# Substitutions at a Binder Interface: A Worked Example with Phosphoribosylpyrophosphate Synthetase

The target is phosphoribosylpyrophosphate synthetase from *Hymenobacter rubripertinctus*, possibly a single domain of it.

Target sequence: MHTLPTLSQTLAQLKKAGYTEDFNLHGDYLAGQRSAIRLAPSEFVVDQHFRFEGPSDPADEAVLYAISSARFNLKGTLVNGYGTSSDEATDRLLRAIQQQTP

Starting binder, 67 residues: SEEFKKVKKKIYEIMEKNPKLADSEEGREILYYKLINKLNESLAGMSPEDRDKIYAEGLKLIEEMLQ

Structure prediction before any mutation:
């Protein structure tokens, strides 16, 4: 196999696997776009992660996280494209996510 | 609007800091999410009405820039 799935292809695969919520970072919590549910760091786990590097600079990466919450019976995805360009609250949440990443 | 002008400025800053990222399809996918991340971050503290409007305007700008 000489080609890796793209970010878009991986998102589509995860949606088929039940990760249908589109999560975004919102201050200190994950916000679900469809369900209006907000998840604190203790309310979700990272099931998988996928790294997509830019062609010219490692700092150009994005990371796709497959995230689930047993408490809210919710599965979804988060794409972190921030690199070093995020505010303090967002940085805290990203660190919590990275610490859970298997 | 004045709120959108602030968001637009932040979007252009990301474009300026990542000049070669738009040169490939894979790079444009990454850049798209960098821009979406900044757009969502910029909506914090806005009213629900302003968030919806600014998100729609920002998304349109991002899609036009990455065509």
């Amino acid at each position: 196999m000489h080609t890796l799935p793209t970010l878009s292809q991986t998102l589509a695969q995860l949606k088929k696997a039940g990760y249908t919520e589109d999560f975004n970072l919102h201050g200190d919590y994950l916000a679900g776009q469809r369900s209006a549910i907000r998840l604190a760091p203790s309310e979700f786990v990272v099931d998988q992660h996928f790294r997509f590097e830019g062609p010219s600079d490692p700092a150009d990466e994005a990371v796709l996280y497959a995230i689930s919450s047993a408490r809210f019976n919710l599965k979804g995805t988060l794409v972190n494209g921030y690199g070093t360009s995020s505010d303090e609250a967002t940085d805290r949440l990203l660190r919590a996510i990275q610490q859970q990443t298997p | 609007s004045e709120e959108f002008k602030k968001v637009k400025k932040k979007i252009y800053e990301i474009m300026e800091k990542n000049p070669k990222l738009a040169d490939s399809e894979e790079g444009r996918e990454i850049l798209y999410y960098k821009l979406i991340n900044k757009l969502n971050e910029s909506l914090a503290g806005m009213s629900p009405e302003d968030r919806d409007k600014i998100y729609a305007e920002g998304l349109k700008l991002i899609e036009e820039m990455l065509q």

Every structure and every binding outcome described here was computed, not measured in a laboratory.

1. The first trial made the substitutions K20R + I30L + A44R in the starting design, which was the first incumbent. The variant was far less likely to bind, by the model, and the incumbent stayed. In the incumbent, the binder's Ile30, on its third helix, lay against the target's Phe52, Glu53 and Ala62. Lys20 only grazed the target's Ser56, and Ala44, in a loop, only grazed His26. The variant could not be placed reliably on the target, so its new contacts are unknown. Leu30 is still greasy and Arg20 still positive, so the size of the loss is not explained by the contacts.

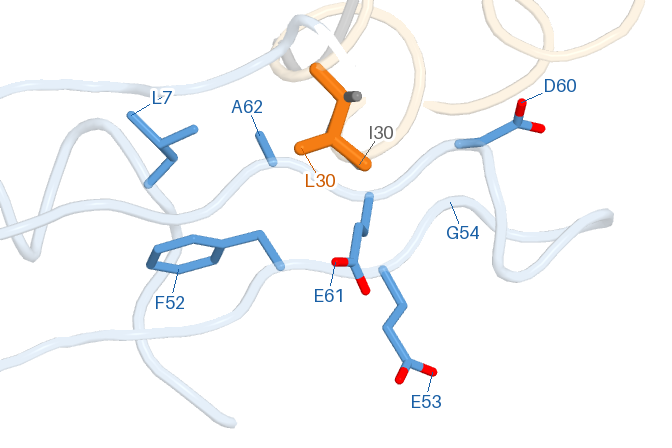
The I30L substitution laid onto the earlier design's pose, with the old side chain gray, the new one orange and the target's residues, including Phe52, Glu53 and Ala62, blue. Throughout, dashed lines are the polar contacts of just the one model drawn; the description keeps to bonds found in a majority of the models.

2. The second trial combined I30Y + N37H + N40Q, all on the binder's third helix. Predicted affinity decreased, and the incumbent was kept. Its Asn37 side chain hydrogen-bonded to the backbone of the target's Val79, Gly81 and Tyr82, while its own backbone made a further bond to Tyr82. Asn40 bonded to the target's Asn24. No dependable pose emerged for the variant. One likely factor is size: Tyr, His and Gln are each larger than the residue they replaced, and may not have fitted the same spaces.

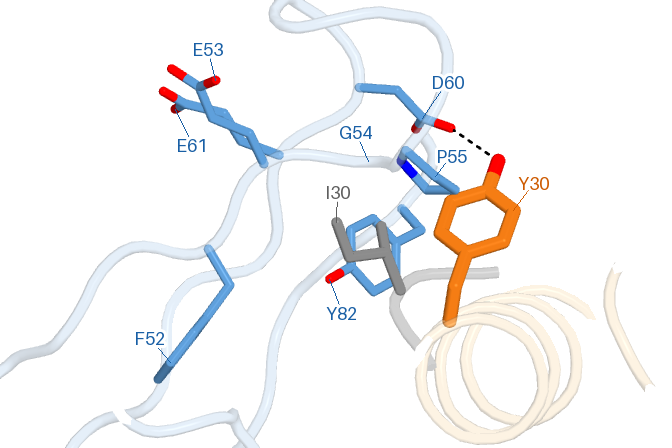
The I30Y substitution beside the target's Phe52, Glu53, Pro55 and Tyr82.

3. Next came I30R + Y33F + N37G, again on the third helix. The modelled interface deteriorated greatly, so the incumbent stood. The binder's Tyr33 had rested on the target's Leu7, Leu11 and Val79, a greasy patch that Phe could in principle also cover. The other two changes were more drastic: Arg put a charge where Ile30 had met Phe52 and Ala62, and Gly removed the side chain that had bonded to the target's backbone. Losing that polar side chain probably hurt, but the variant had no trustworthy pose and the three effects cannot be separated.

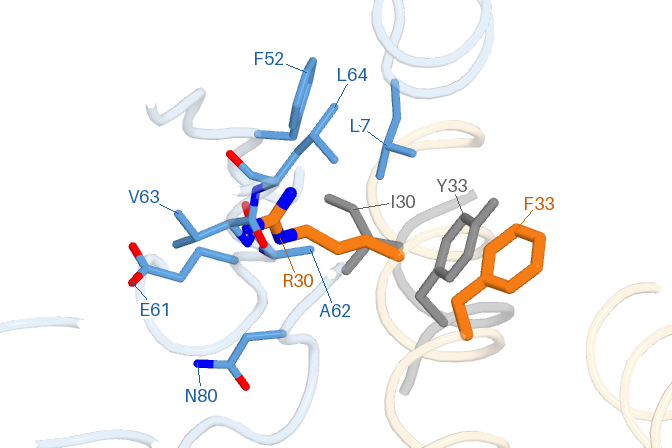
The I30R and Y33F substitutions laid onto the earlier design's pose, near the target's Leu7, Phe52 and Ala62.

4. The fourth trial paired E3L + K8A, both on the binder's first helix. Predicted affinity was essentially unchanged, and the incumbent remained. Neither Glu3 nor Lys8 had a steady contact with the target, and neither did Leu3 or Ala8. Removing one negative and one positive charge here made little difference, presumably because these side chains do not meet the target.

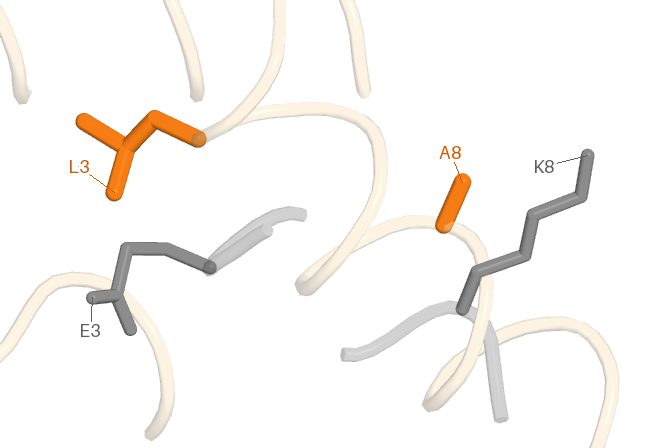
The E3L and K8A substitutions, with no target residue close enough to be drawn.

5. The fifth trial joined L21V + N40F + E41D. It gave a far poorer predicted binder, and the incumbent was retained. There, Leu21 on the second helix lay against the target's Asp60, Asn40 bonded to Asn24, and Glu41 bonded to the backbone of Asp87 despite sitting near that residue's like charge. The model found no convincing pose for the variant. Phe40 cannot make the side-chain hydrogen bond that Asn40 made, which may have contributed, though the other two changes could have too.

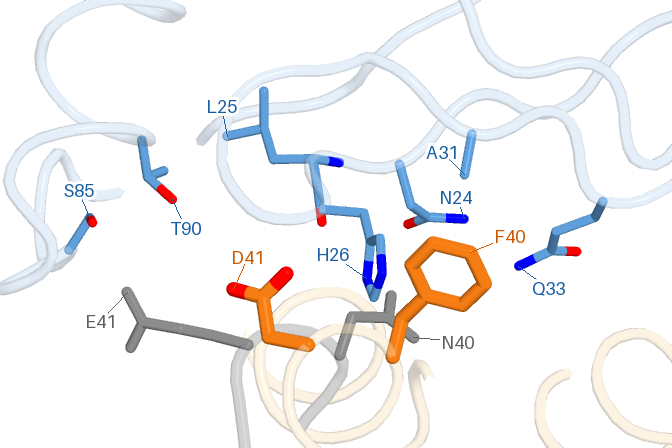
The N40F and E41D substitutions near the target's Asn24, Leu25 and Ser85.

6. Trial six brought together L21N + K34M + Y55H. By the model, the variant was much less likely to bind, and the incumbent held its place. The binder's Lys34 had hydrogen-bonded to the backbone of the target's Gly81 and lain beside Asp60; Tyr55, on the fourth helix, had merely brushed Gln33. The variant's placement was too uncertain to read. Met is uncharged and cannot replace lysine's hydrogen bond or its attraction to an acidic neighbor, a plausible part of the loss.

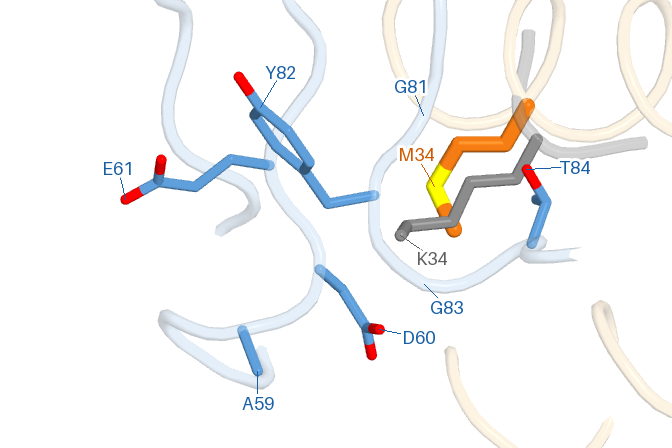
The K34M substitution near the target's Asp60, Gly81 and Tyr82.

7. The seventh trial tested Y33K + K34M + E41D. The modelled interface again deteriorated sharply, leaving the incumbent in place. Tyr33 had covered the target's Leu7, Leu11 and Val79, so Lys33 would bring a charge to a greasy surface. That mismatch is a reasonable inference, but Met34 and Asp41 were changed alongside it, and the absence of a reliable pose leaves their shares unknown.

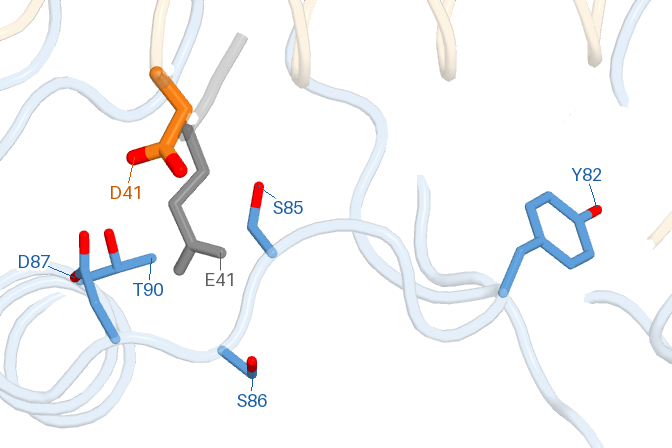
The E41D substitution near the target's Tyr82, Ser85 and Asp87.

8. In the eighth trial the substitutions were N18Y + L21Q. Predicted affinity fell, and the incumbent was not replaced. Asn18, in a loop, had scarcely reached the target's Asp60, while Leu21 had lain against that same residue. The variant could not be positioned with confidence. Gln21 is more polar than Leu21, which may have weakened this small contact, but the pair does not show which change mattered.

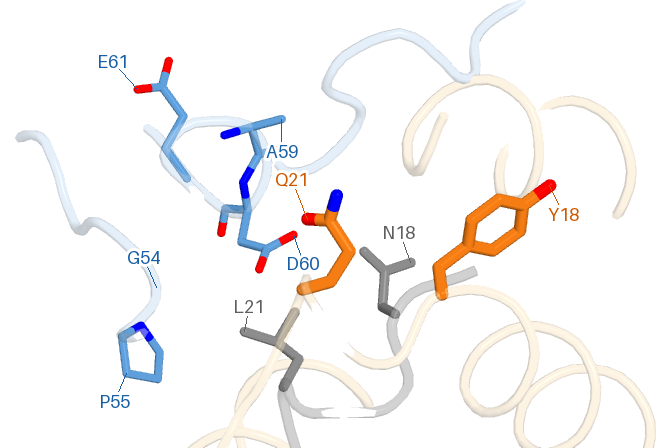
The N18Y and L21Q substitutions laid onto the earlier design's pose, near the target's Ala59 and Asp60.

9. The ninth trial consisted of N37Q + N40Q. The result was a poorer predicted binder, and the incumbent survived. Both asparagines had hydrogen-bonded to the target, Asn37 to the backbone of Val79, Gly81 and Tyr82, and Asn40 to Asn24. Gln carries the same amide group on a longer side chain, so length, not polarity, is the likelier problem. With no clear pose, it remains open whether one position or both caused the drop.

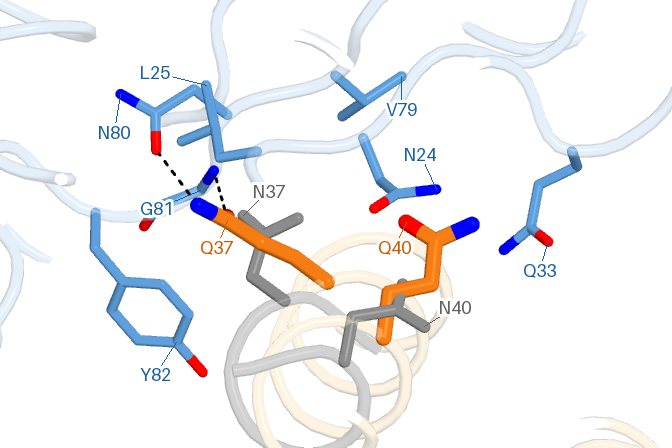
The N37Q and N40Q substitutions near the target's Asn24, Gly81 and Tyr82.

10. The tenth trial combined N18Y + D23T + E29L + A44Y. Predicted affinity increased, and this variant became the incumbent, so all four substitutions were carried forward. Tyr18 now lay against the target's Ala59 and Asp60, and Tyr44 against Gly27. Glu29 had hydrogen-bonded to Ser8 and the backbone of Leu7; Leu29 instead packed on those two residues, while the binder's Glu26 took up hydrogen bonds to both. Position 23 touched nothing before or after. Larger side chains probably helped by covering more surface, but the four changes came together and none can claim the gain.

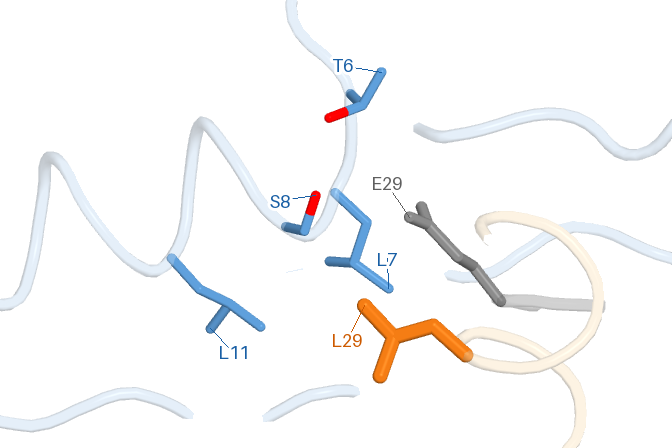
The E29L substitution near the target's Thr6, Leu7 and Ser8.

11. The eleventh trial put K17Q + L21Q + L29I + R51W into the new incumbent. The variant was less likely to bind, by the model, and was set aside. Its pose shifted: Gln21 met the target's Pro55 instead of Asp60, Tyr18 left Ala59, and the binder's Lys34 and Lys38 each lost a hydrogen bond to the target's backbone. Ile29 still touched Leu7 and Ser8, and Trp51 still touched His26, as Arg51 had. The loss of polar contacts fits the result, but no single substitution can be blamed.

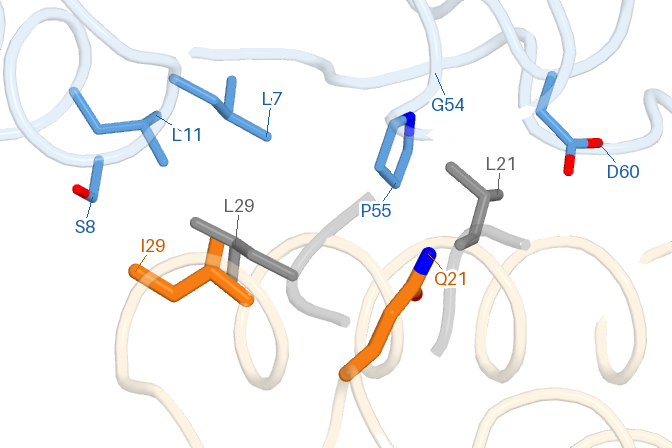
The L21Q and L29I substitutions near the target's Leu7, Ser8, Pro55 and Asp60.

12. Trial twelve made E26K + K34Q + N40Q. It was a far poorer predicted binder, and the incumbent stayed. There, Glu26 hydrogen-bonded to Ser8 and to the backbone of Leu7 and Ser8, while Lys34 bonded to the backbone of Ala59, Glu61 and Gly81. The variant had no settled pose. Lys26 reverses the charge at a well-bonded position, and Gln34 removes one beside the target's Asp60; these changes in charge may both have counted.

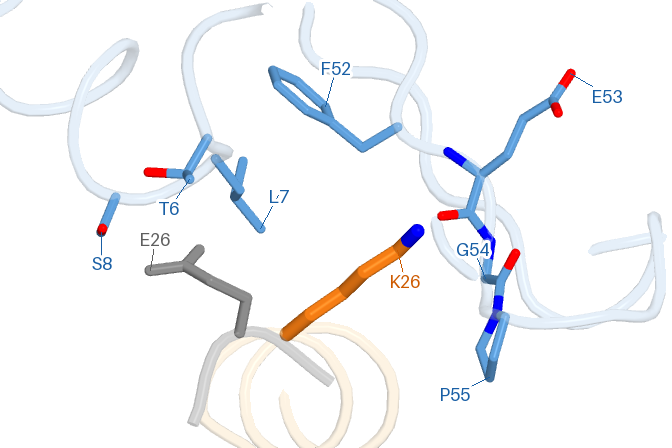
The E26K substitution laid onto the earlier design's pose, near the target's Thr6, Leu7 and Ser8.

13. The thirteenth trial comprised Y18N + L29M + N37H + K38Q. Predicted affinity decreased, and the incumbent was kept. Asn18 lost the contacts Tyr18 had made with the target's Ala59 and Asp60. His37 kept a hydrogen bond to the backbone of Gly81 but not those to Val79 and Tyr82, and Gln38 lost the one to Ser85. Met29 gained a touch on Leu11. The whole pose moved, and the fewer hydrogen bonds at position 37 probably outweighed that gain, although the changes cannot be untangled.

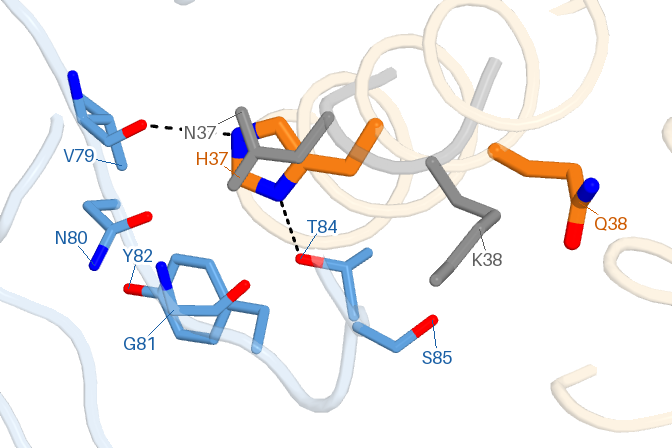
The N37H and K38Q substitutions near the target's Asn80, Gly81, Tyr82 and Ser85.

14. The fourteenth trial assembled Y18I + N37Y + E41R. The modelled interface worsened by a wide margin, and the incumbent was unchanged. Asn37 and Glu41 had both bonded to the target's backbone, the latter at Asp87. Arg41 should attract Asp87 more readily than Glu41 does, yet the variant fared badly and had no reliable pose. Replacing Asn37 with the much bulkier Tyr may be part of the reason; charge alone clearly did not rescue the design.

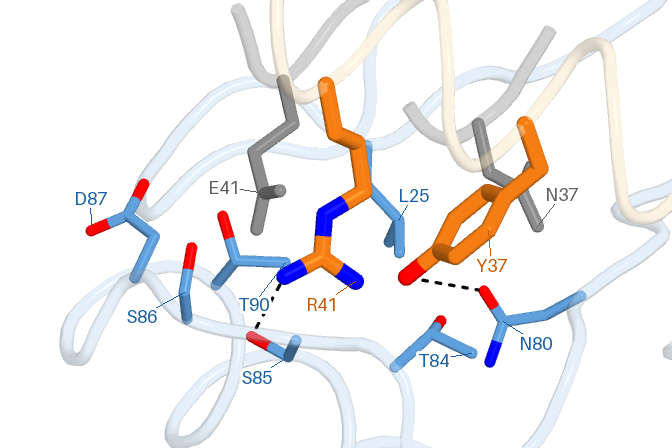
The N37Y and E41R substitutions near the target's Asn80, Ser85 and Asp87.

15. Trial fifteen introduced G45K + P48E + D52K, in and just after the loop leading to the fourth helix. Predicted affinity increased greatly, so the variant became the incumbent and all three substitutions were carried forward. None of the original residues had steadily touched the target. Lys45 now came near Asp87 and Glu48 near Arg38, both only lightly, while Lys52 touched nothing. Nearby, the binder's Tyr44 gained a hydrogen bond to Asp87 and Glu41 one to Ser85. Opposite charges probably helped, but such light contacts do not fully explain so large a gain.

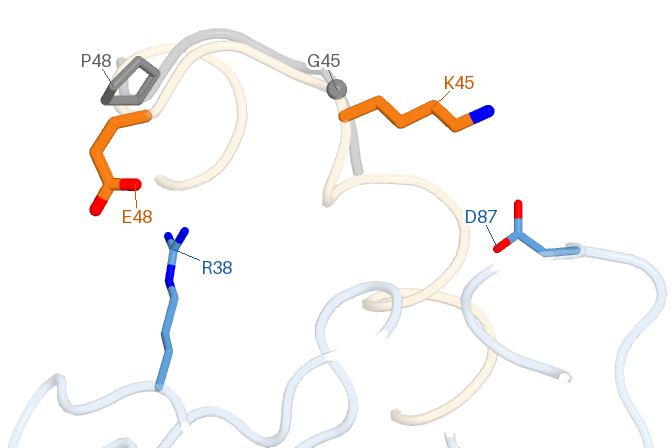
The G45K and P48E substitutions near the target's Arg38 and Asp87.

16. The sixteenth trial applied E26D + L29V + N40Y + Y55F. By the model, the variant was much less likely to bind, and the incumbent remained. Several new contacts looked favorable: Tyr40 packed on the target's Asn24 and Ala31 and bonded to the backbone of Gly32, and Phe55 packed on Gln33. Asp26 also kept its hydrogen bonds to Leu7 and Ser8. However, the pose shifted, and Lys34 lost its contact with Asp60 and its bond to Ala59. Losing that oppositely charged neighbor may have mattered, but the contacts account for the large drop only in part.

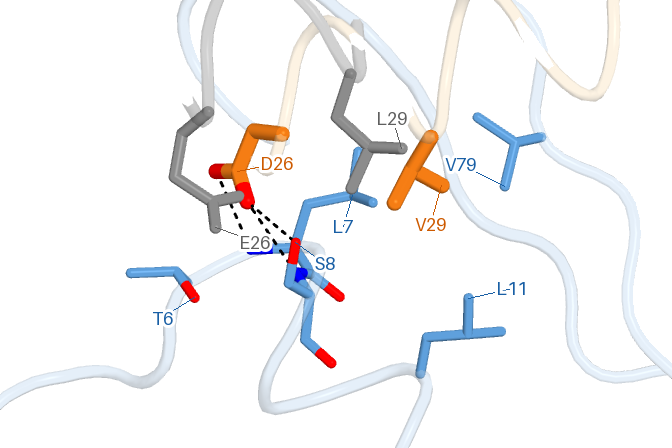
The E26D and L29V substitutions near the target's Thr6, Leu7, Ser8 and Leu11.

17. The seventeenth trial set E26L + L29W + K34E + Y55F in the incumbent. It proved a far poorer predicted binder and was dropped. Leu26 cannot form the hydrogen bonds that Glu26 made to Leu7 and Ser8, and Glu34 puts a negative charge where Lys34 had sat beside the target's Asp60. That repulsion is a likely contributor. The model offered no firm pose, so the parts played by Trp29 and Phe55 are unclear.

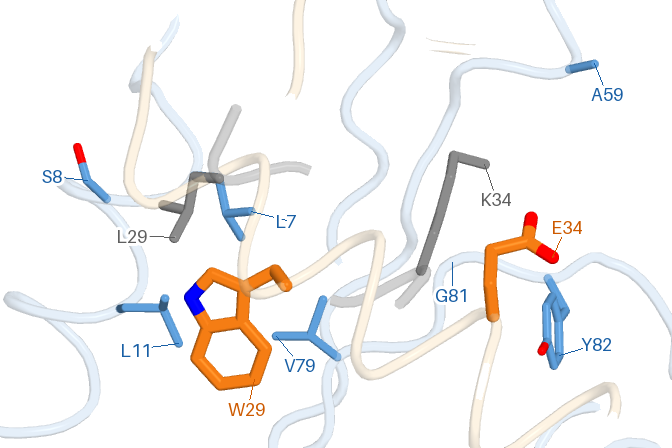
The L29W and K34E substitutions laid onto the earlier design's pose, near the target's Leu7, Ser8, Ala59 and Gly81.

18. The eighteenth trial paired I36K + L43I, both on the third helix. The variant was a better predicted binder and became the incumbent, with both substitutions carried forward. Ile36 had only skimmed the target's Asn24, whereas Lys36 formed a salt bridge with Asp22. Position 43 had no steady contact in either version. The new pairing of opposite charges is the most likely reason for the gain, though L43I was not tested apart from it.

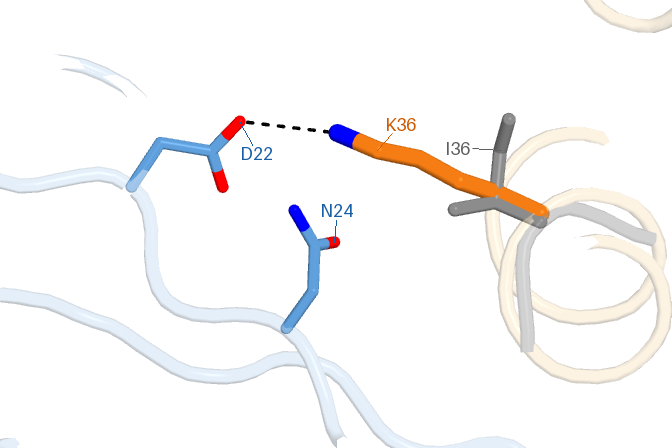
The I36K substitution near the target's Asp22 and Asn24.

19. The nineteenth trial took E41S + Y44L. Predicted affinity dropped steeply, and the incumbent stayed. Glu41 had bonded to the target's Ser85 and packed on Asp87; Ser41 reached neither. Tyr44 had packed on His26, Gly27 and Asp87 and bonded to Asp87, but Leu44 kept only His26. The binder's Arg51 also lost its contact with His26. Leucine has no polar group to replace tyrosine's hydrogen bond, which probably contributed, as did the shorter Ser41.

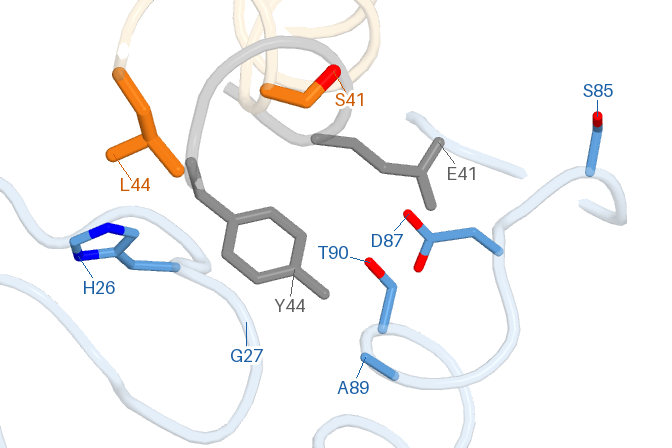
The E41S and Y44L substitutions near the target's His26, Gly27, Ser85 and Asp87.

The best design overall was therefore the variant from trial 18, a far better predicted binder than the starting design.

Final binder: SEEFKKVKKKIYEIMEKYPKLATSEEGRLILYYKLKNKLNESIYKMSEEDRKKIYAEGLKLIEEMLQ

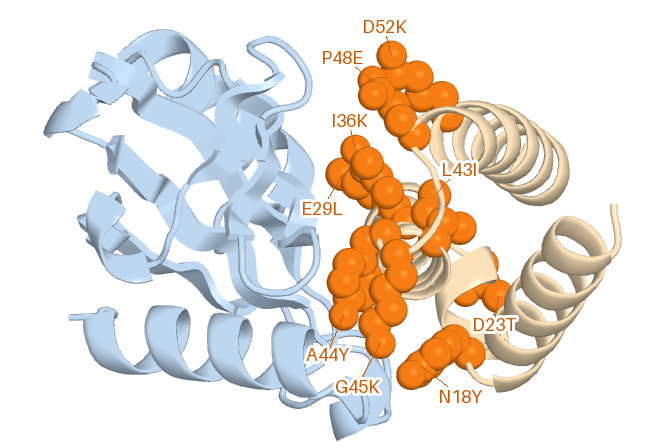
The whole final complex, with the target pale blue, the binder pale orange and the side chains that differ from the start shown as orange spheres.

**What this target wants from a binder**

The predictions favor a binder whose third helix carries most of the interface. Near its beginning, they favor Glu26, which hydrogen-bonds to the target's Leu7 and Ser8, and a greasy Leu29 beside it. Ile30 and Tyr33 cover the target's greasy patches, and every replacement tried at either position came in a losing combination. Farther along, Lys34 suits the backbone around Gly81 and the acidic Asp60, while Asn37 and Asn40 suit polar partners; longer, bulkier or greasier replacements there always accompanied losses. Lys36 pairs with Asp22. Glu41 is favored despite its acidic neighbor Asp87, since Asp, Arg and Ser all appeared in poorer variants.

Outside that helix, the predictions favor Tyr18 and Tyr44 as broad side chains that reach the surface, Leu21 against Asp60, and charges at positions 45 and 48 opposite to those of the target's Asp87 and Arg38. Positions 3 and 8 appear free to vary.

What to avoid is a charge on the greasy patches, a lost hydrogen bond to the target's backbone, or a negative charge at position 34. Because nearly all substitutions were tested in company, these are preferences of the model for combinations, not proven effects of single residues.